# Review of a nanobody design campaign against an SCP2 domain-containing protein

The target is an SCP2 domain-containing protein from Cytobacillus horneckiae; the sequence shown may be one domain of it.

Target sequence: MSSDFLKEKSKESGRKKEHFLRIIHIKKKAVVTKIEKLTAEFNQSLQNNAHIHQLVQHSLTILIETNGVKKSLALTTKQKLVINQKPPNTHDVYLRGQDDEIQSILLGSKSLKKAVENKEIELKASFRHILLLDSIFLLNRRR

Starting nanobody: EVQLVESGGGLVQAGGSLRLSCVASGIRISNRPLAWYRQPPGNERDWVATILGDLAFYADSVKGRFTVSRDNAKNTLYLQMNSLEPEDTATYYCWDFQNKIWGQGTLVTVSS

Predicted starting complex, target first:
């Protein structure tokens, strides 16, 4: 195999790697946009469910991991689920799963507790936080 | 038809105790999110306490003095109020989050 042939194969491999990384970046950006859309939809529903915000006496931080993307959220005392611009080092809740499962849970169409029991998602949180979030998500669902 | 009926209000001296009841019909209260609110004379309704499963949440003004509980067999939500203060004078309401329904209320008057 000549030196020129191996050099040309190395250049082609480099071009394919850059194209592949660009596809990954586009897919990760699409996941971020879905999370932003989910937070907006959740907050829109909260406007019609004002009594739920009484359950949030302290800000609750949530680290969501889906499809290789991590996003830090906070459920605030002011009736908002927000994306943390400056994420804390630790979170009250860690939630990992497929984006459609996370969507179903956040929008209240699937029980957080049942999804954990069925191993459809990974959740790290205190029992108190699990019960609180399960209740808030179900009470905030669109009907 | 879902209904909530509060009872147990009355006149009590400061430092005293009362137990309020909220009897539900048309729903079962087991594991159901329910709350107590109160409306002081001339004021808006304020949140008092919420029960979610086995967990209870309280407004700061009543923490340590009030206890929310339920009796599933009697389909009844309770609010035990201890160390009552004149500022606790209000009409007390129970609230069902799912149907967004209030009871008629029960008046509590705490005299100094």
């Amino acid at each position: 195999m000549s030196s020129d042939f191996l050099k040309e194969k190395s250049k082609e491999s480099g071009r394919k790697k850059e194209h592949f990384l660009r596809i990954i970046h586009i897919k990760k950006k699409a996941v971020v946009t879905k999370i932003e859309k989910l937070t907006a939809e959740f907050n829109q529903s909260l406007q019609n469910n004002a009594h739920i915000h009484q359950l949030v006496q302290h800000s609750l931080t949530i680290l969501i991991e889906t499809n290789g993307v991590k996003k830090s959220l906070a459920l605030t005392t002011k009736q908002k689920l927000v994306i943390n611009q400056k994420p804390p080092n630790t979170h009250d809740v860690y939630l990992r799963g497929q984006d459609d499962e996370i969507q179903s849970i956040l929008l209240g169409s699937k029980s957080l507790k049942k999804a954990v029991e069925n191993k459809e998602i990974e959740l790290k949180a205190s029992f108190r936080h699990i019960l609180l979030l399960d209740s808030i998500f179900l009470l905030n669902r669109r009907r | 038809e879902v209904q909530l009926v509060e009872s147990g209000g009355g006149l009590v001296q400061a430092g005293g105790s009362l137990r309020l009841s909220c009897v539900a019909s048309g729903i079962r209260i087991s594991n159901r999110p329910l709350a107590w609110y109160r409306q002081p004379p001339g004021n808006e309704r304020d949140w008092v306490a919420t029960i979610l499963g086995d967990l209870a949440f309280y407004a700061d003004s009543v923490k340590g003095r009030f206890t929310v509980s339920r009796d599933n067999a009697k389909n009844t939500l309770y609010l035990q109020m201890n160390s009552l203060e004149p500022e606790d004078t209000a009409t007390y309401y129970c609230w069902d989050f799912q149907n967004k329904i209030w009871g008629q209320g029960t008046l509590v008057t705490v005299s100094s």

Every structure here is a computed model, and every reported effect on binding rests on a computational interface score, not on an experiment.

## D54E with F97N

The first round makes two swaps in the binder, numbered sequentially along its chain: D54E in CDR2 and F97N in CDR3. D54E keeps the negative charge on a longer side chain, while F97N replaces an aromatic ring with a small polar group. The starting model has no trustworthy pose, so what D54 and F97 touch is unknown.

The pair is inferior by the score, and the starting design remains the reference. The variant has no reliable pose either, so the contacts cannot explain the drop. Losing a large hydrophobic side chain at 97 may contribute.

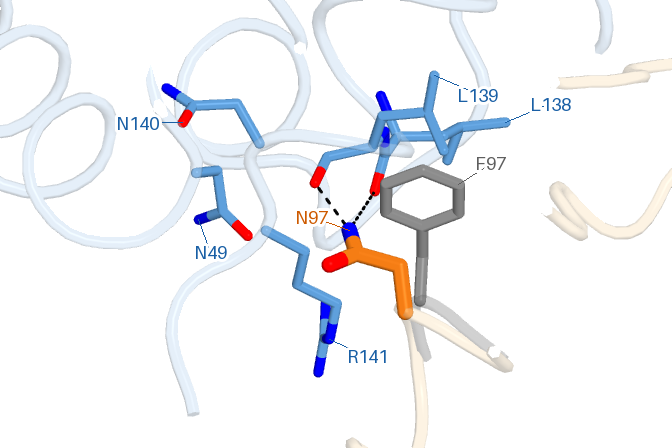
Close-up of the binder swap F97N, old side chain gray and new one orange, with target residues N49, L138, L139, N140 and R141 in blue. In every panel, a dashed line is a polar contact in that particular model; the text goes by what most predictions agree on, which may be fewer bonds.

## P33L with Y58F

This round pairs P33L in CDR1 with Y58F in CDR2. The first exchanges a rigid hydrophobic residue for a flexible one; the second removes only a hydroxyl group. The old contacts of P33 and Y58 are again unknown.

The score predicts a loss, and the reference does not change. With no dependable pose before or after, nothing in the model says which swap is responsible.

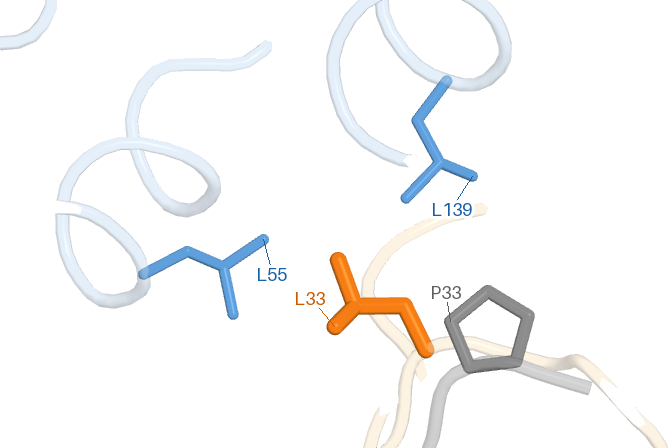
Close-up of the binder swap P33L near target residues L55 and L139.

## W95L with Q98E

Both swaps fall in the binder's CDR3. W95L trades a large aromatic side chain for a smaller aliphatic one, and Q98E turns a neutral side chain into an acidic one. Neither W95 nor Q98 has a contact that can be relied on in the reference.

Together they are predicted to be damaging, so neither is kept. The pose stays uncertain. One possibility is that a negative charge at 98 sits poorly against a largely hydrophobic surface, but the round does not separate it from the loss of the tryptophan.

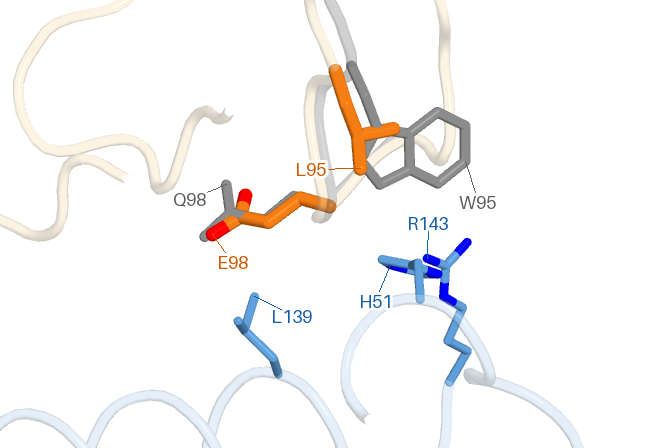
Close-up of the binder swaps W95L and Q98E, with target residues H51, L139 and R143.

## L55S with F57Y

Two CDR2 residues change here. L55S replaces a hydrophobic side chain with a small polar one, and F57Y adds a hydroxyl to an aromatic ring. What L55 and F57 touch in the reference cannot be stated with confidence.

By the score this variant is inferior, and the reference stands. No reliable contacts emerge. The loss of hydrophobic bulk at 55 is a plausible cause, though F57Y could equally be involved.

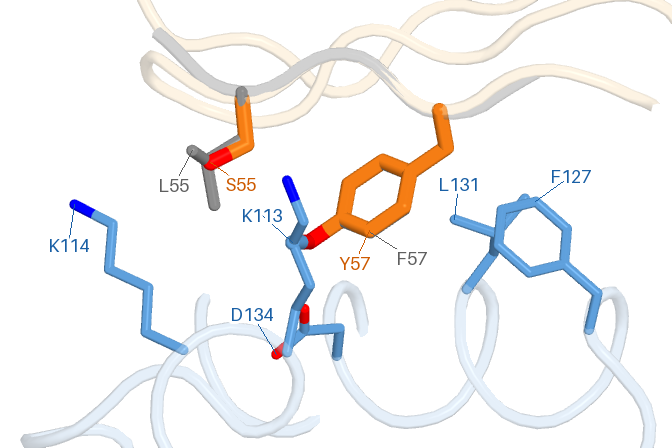
Close-up of the binder swaps L55S and F57Y, with target residues K113, K114, F127, L131 and D134.

## L55Q with Y58H

CDR2 is edited again: L55Q puts a longer polar side chain at 55, and Y58H exchanges one ring for a smaller, more polar one. As before, the reference offers no firm contacts for L55 or Y58.

A predicted loss follows, and both swaps are dropped. The model still has no settled pose. Polarity at 55 has now come with a loss twice, each time alongside a second swap, so the suspicion grows without being proved.

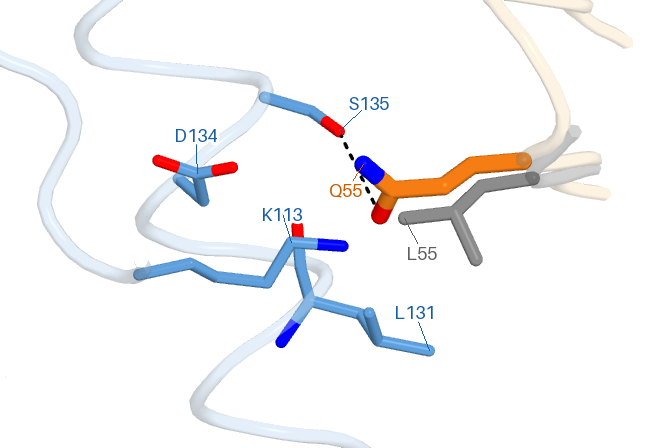
Close-up of the binder swap L55Q, with target residues K113, L131, D134 and S135.

## L55M with Q98M

This round places methionine at two positions, L55M in CDR2 and Q98M in CDR3. The first keeps a hydrophobic side chain but makes it longer and more flexible; the second replaces a polar side chain with a hydrophobic one. The old contacts at both sites are unknown.

The score predicts a gain, and the reference now carries L55M and Q98M. A usable pose appears as well: the binder's M55 lies against the target's R128, and M98 nestles against S135 and L139. Flexible hydrophobic side chains probably suit this surface, but credit belongs to the pair.

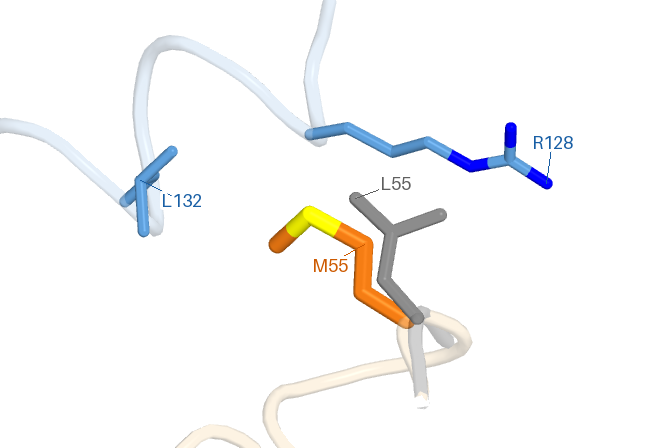
Close-up of the binder swap L55M, with target residues R128 and L132.

## G53A with D54S

Two neighbors in CDR2 change. In the reference, the binder's G53 makes only a marginal contact with the target's L131, while D54 forms a salt bridge with R128. G53A adds a methyl group; D54S removes the negative charge.

The variant is predicted to be inferior, and the reference is retained. The salt bridge is gone, S54 has just a slight contact with L131, and the pose shifts. P33, M55 and F57 pick up packing on L139, L131 and L132, while N31 and L52 lose theirs on L131 and P33 leaves L55. The lost charge pairing is a likely factor, with G53A a possible accomplice.

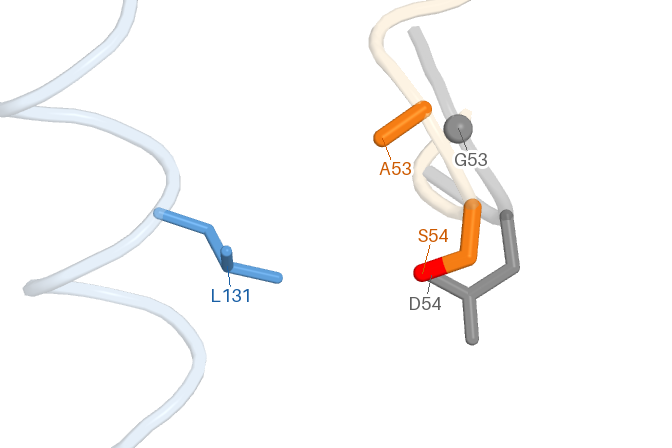
Close-up of the binder swaps G53A and D54S, with target residue L131.

## N31S with K100Y

One swap is in CDR1, the other in CDR3. The binder's N31 rests against the target's L131, and K100 has a marginal contact with N49. N31S shortens a polar side chain; K100Y replaces a positive charge with an aromatic ring.

The predicted loss is large, and the reference keeps N31 and K100. The variant no longer has a believable pose, so there are no new contacts to read. Shorter S31 may reach L131 less well, but K100Y could matter as much.

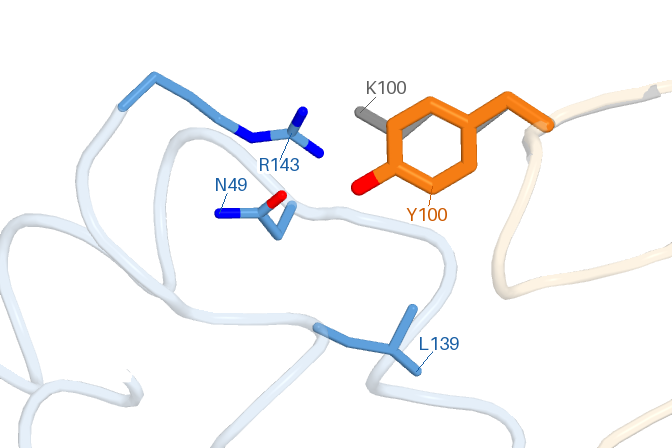
Close-up of the binder swap K100Y, with target residues N49, L139 and R143.

## I29L with F97L

I29L in CDR1 is a conservative change at a residue with no steady contact to the target. F97L in CDR3 alters a residue that packs against the target's H51, Q54 and L139, replacing a ring with a smaller aliphatic side chain.

This pair is superior by the score, and both swaps join the reference. L29 still touches nothing steadily. L97 keeps H51 and L139 but gives up Q54, which now receives hydrogen bonds from the binder's Y37, W47 and T50; P33 loses its packing on L55. Perhaps the smaller L97 leaves Q54 freer to meet polar partners.

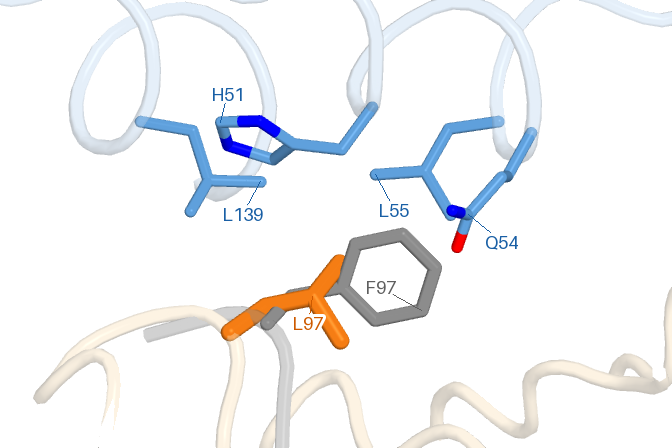
Close-up of the binder swap F97L, with target residues H51, Q54, L55 and L139.

## W95T with K100T

Two CDR3 residues become threonine. The binder's W95 packs on the target's H51, and K100 sits near R143, a positive charge beside another.

The score barely moves: the pair is predicted to be tolerated, and the reference stays as it is. Neither threonine has a steady contact. W47 and T50 now hydrogen-bond to H51 instead of Q54, W47 also packs on H51, and Y37 loses its bond to Q54. Relief from the like charges may offset the lost tryptophan packing, though the round cannot confirm that balance.

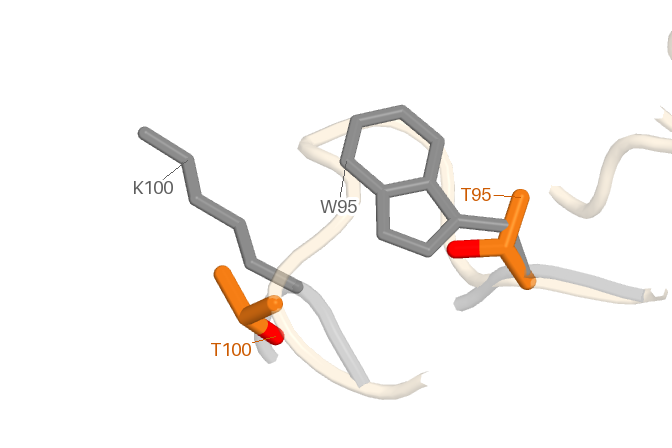
Close-up of the binder swaps W95T and K100T, with no target residue close enough to be drawn.

## G53P with L97I

G53P puts a rigid residue in CDR2 where glycine has only a faint contact with the target's L131. L97I, in CDR3, moves the branch point of an aliphatic side chain that packs on H51 and L139.

The combination is predicted to be severely damaging, and neither swap is carried forward. No credible pose survives. Proline restricts the backbone far more than glycine does, which could disturb the loop, but the altered shape at 97 is also a candidate.

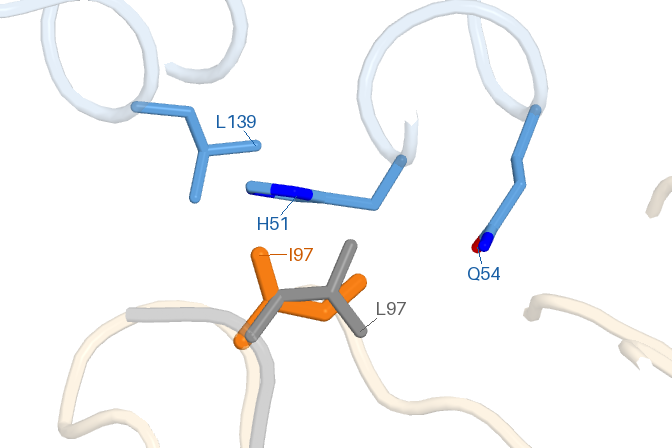
Close-up of the binder swap L97I, with target residues H51, Q54 and L139.

## L52H with F57L

Both swaps are in CDR2. The binder's L52 packs among the target's L55, L131, L132 and S135, and F57 lies against L55 and Q57. L52H brings a polar ring to the first site; F57L replaces an aromatic side chain with an aliphatic one at the second.

A large predicted loss results, and the reference is unchanged. The model offers no reliable pose for the variant. Histidine is probably a poor match for the leucines around position 52, although F57L is not cleared.

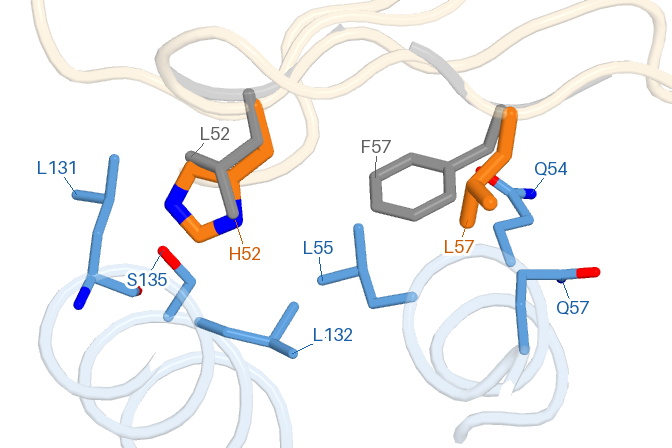
Close-up of the binder swaps L52H and F57L, with target residues Q54, L55, Q57, L131, L132 and S135.

## G53S with M55E

CDR2 changes at two sites. The binder's G53 has its slight contact with the target's L131, and M55 packs on R128. G53S adds a small polar side chain, and M55E puts an acid where methionine was, close to a basic target residue.

The pair is far inferior by the score, so G53 and M55 stay. The pose is lost. Opposite charges alone would seem to favor E55 beside R128, so the contacts do not explain this result.

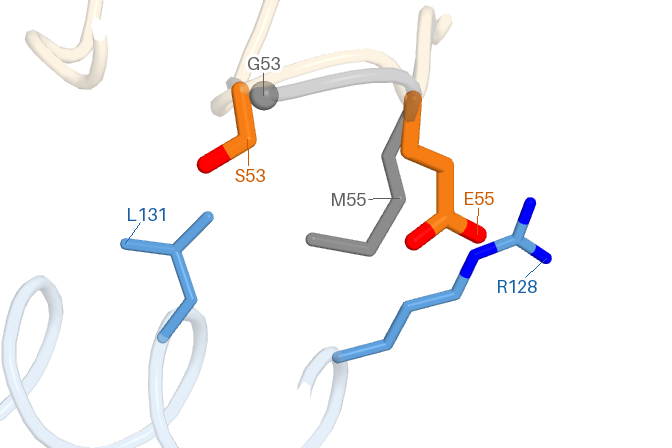
Close-up of the binder swaps G53S and M55E, with target residues R128 and L131.

## T50S with L97Y

In CDR2, the binder's T50 hydrogen-bonds to the target's Q54; T50S keeps the hydroxyl but removes a methyl group. In CDR3, L97 packs on H51 and L139, and L97Y replaces it with a larger aromatic side chain bearing a hydroxyl.

The score predicts a loss, and the reference holds. Y97 still packs on H51 and L139, but S50 has only a weak contact with L55. P33 gains L139, Y37 gains H51, and Y58 makes a hydrogen bond to Q57 through its own backbone. Against that, W47 loses its bond to Q54, and L52 loses L131 and L132. The weakened hydrophobic packing by L52 may outweigh the gains.

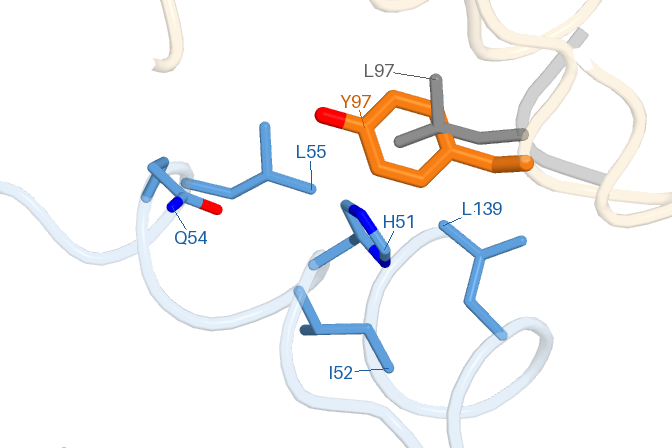
Close-up of the binder swap L97Y, with target residues H51, I52, Q54, L55 and L139.

## P33N with F57P

P33N replaces a hydrophobic CDR1 residue, in marginal contact with the target's S135 and L139, with a polar one. F57P in CDR2 removes an aromatic side chain that packs on L55 and Q57 and puts a rigid one in its place.

This is predicted to be heavily damaging, and both original residues remain in the reference. No confident placement is left to inspect. The missing aromatic packing at 57 is one possible cause, but P33N changes at the same time.

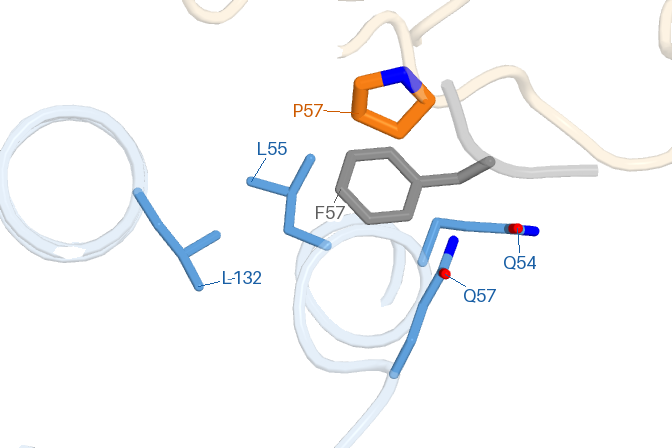
Close-up of the binder swap F57P, with target residues Q54, L55, Q57 and L132.

## L52F with K100R

L52F enlarges the CDR2 side chain that packs on the target's L55, L131, L132 and S135. K100R, in CDR3, keeps a positive charge close to the target's R143.

Once more the predicted loss is large, and the reference is kept. The variant has no dependable pose. Phenylalanine is hydrophobic too, so if L52F is to blame, its size is the likelier problem; the data cannot rule out K100R.

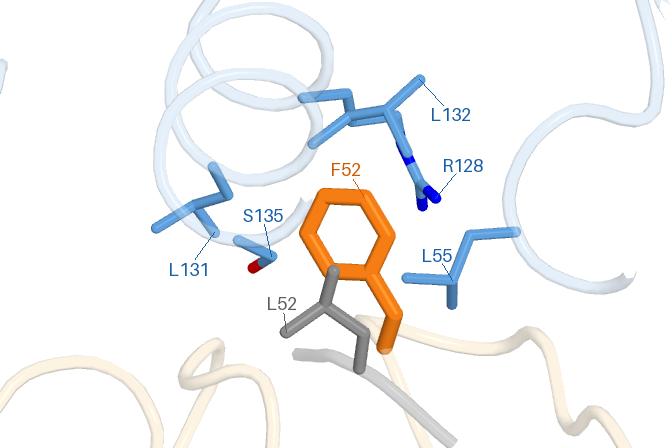
Close-up of the binder swap L52F, with target residues L55, R128, L131, L132 and S135.

## F57T with L97Y

F57T exchanges an aromatic CDR2 side chain, packed on the target's L55 and Q57, for a small one with a hydroxyl. L97Y returns in CDR3, where L97 packs on H51 and L139.

The two are predicted to be advantageous together, and the reference takes on both. T57 hydrogen-bonds to the backbone of Q54 and still packs on Q57. Y97 keeps H51 and L139 and adds a hydrogen bond to Q54, while T50 now packs on Q54. The hydrogen bonds from W47 and T50 to Q54 disappear, as does L52's contact with S135. New polar contacts around Q54 plausibly make up for these losses, but the pair shares the credit.

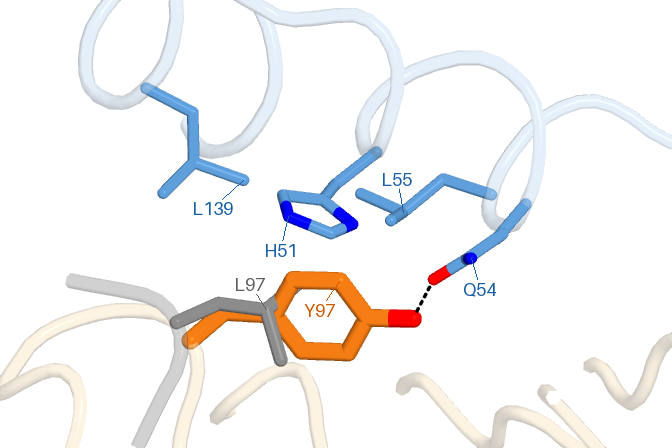
Close-up of the binder swap L97Y, with target residues H51, Q54, L55 and L139.

## The overall best design

The best design is this last reference, carrying I29L, L55M, F57T, F97Y and Q98M relative to the start. It is predicted to be far superior to the starting nanobody, with moderate confidence in its interface.

Best sequence: EVQLVESGGGLVQAGGSLRLSCVASGIRLSNRPLAWYRQPPGNERDWVATILGDMATYADSVKGRFTVSRDNAKNTLYLQMNSLEPEDTATYYCWDYMNKIWGQGTLVTVSS

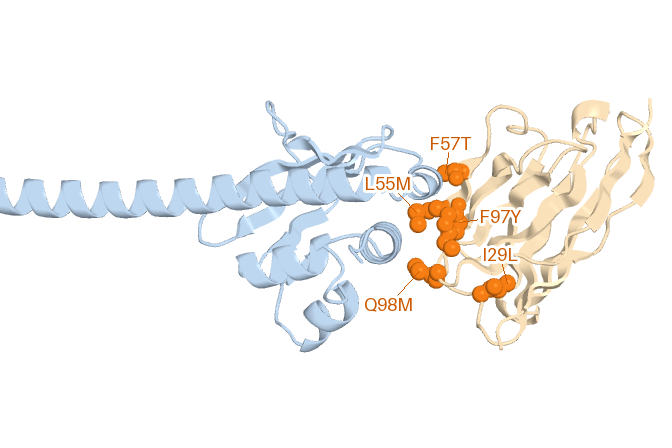
The whole complex, target pale blue and binder pale orange, with the side chains that differ from the start as orange spheres.

## What this target wants from a binder

The predictions favor a hydrophobic core with a few well-placed polar contacts. At the binder's 52, leucine fits against the target's L131 and L132; histidine and phenylalanine both come with large losses, each beside another swap. At 55, methionine against R128 is favored, while serine, glutamine and glutamate all appear in losing pairs. At 98, methionine suits S135, L138 and L139, and the one acidic trial there does worse.

Around the target's H51 and Q54, the predictions favor side chains that combine packing with hydrogen bonding. Tyrosine at 97 does both, but its outcome depends on its partner: it loses beside T50S and gains beside F57T. Threonine at 57 is the only replacement there in a winning pair; tyrosine, leucine and proline are not. Keeping T50 is prudent, as are the framework residues Y37, which bonds to H51 and Q54, and W47, which packs on Q54.

An acid at 54 pairs with R128. Serine there loses the salt bridge, and the longer glutamate also does worse, though before any clear pose exists. N31 packs on L131 and is best left alone.

What to avoid is less certain, because every swap is tested in a pair. Replacing G53 with alanine, proline or serine never helps, nor does changing P33 or Y58. K100 remains an open question: it sits near the like-charged R143, yet tyrosine and arginine appear in badly losing pairs, while threonine, alongside W95T, is merely neutral. Testing K100T alone would be a sensible next step.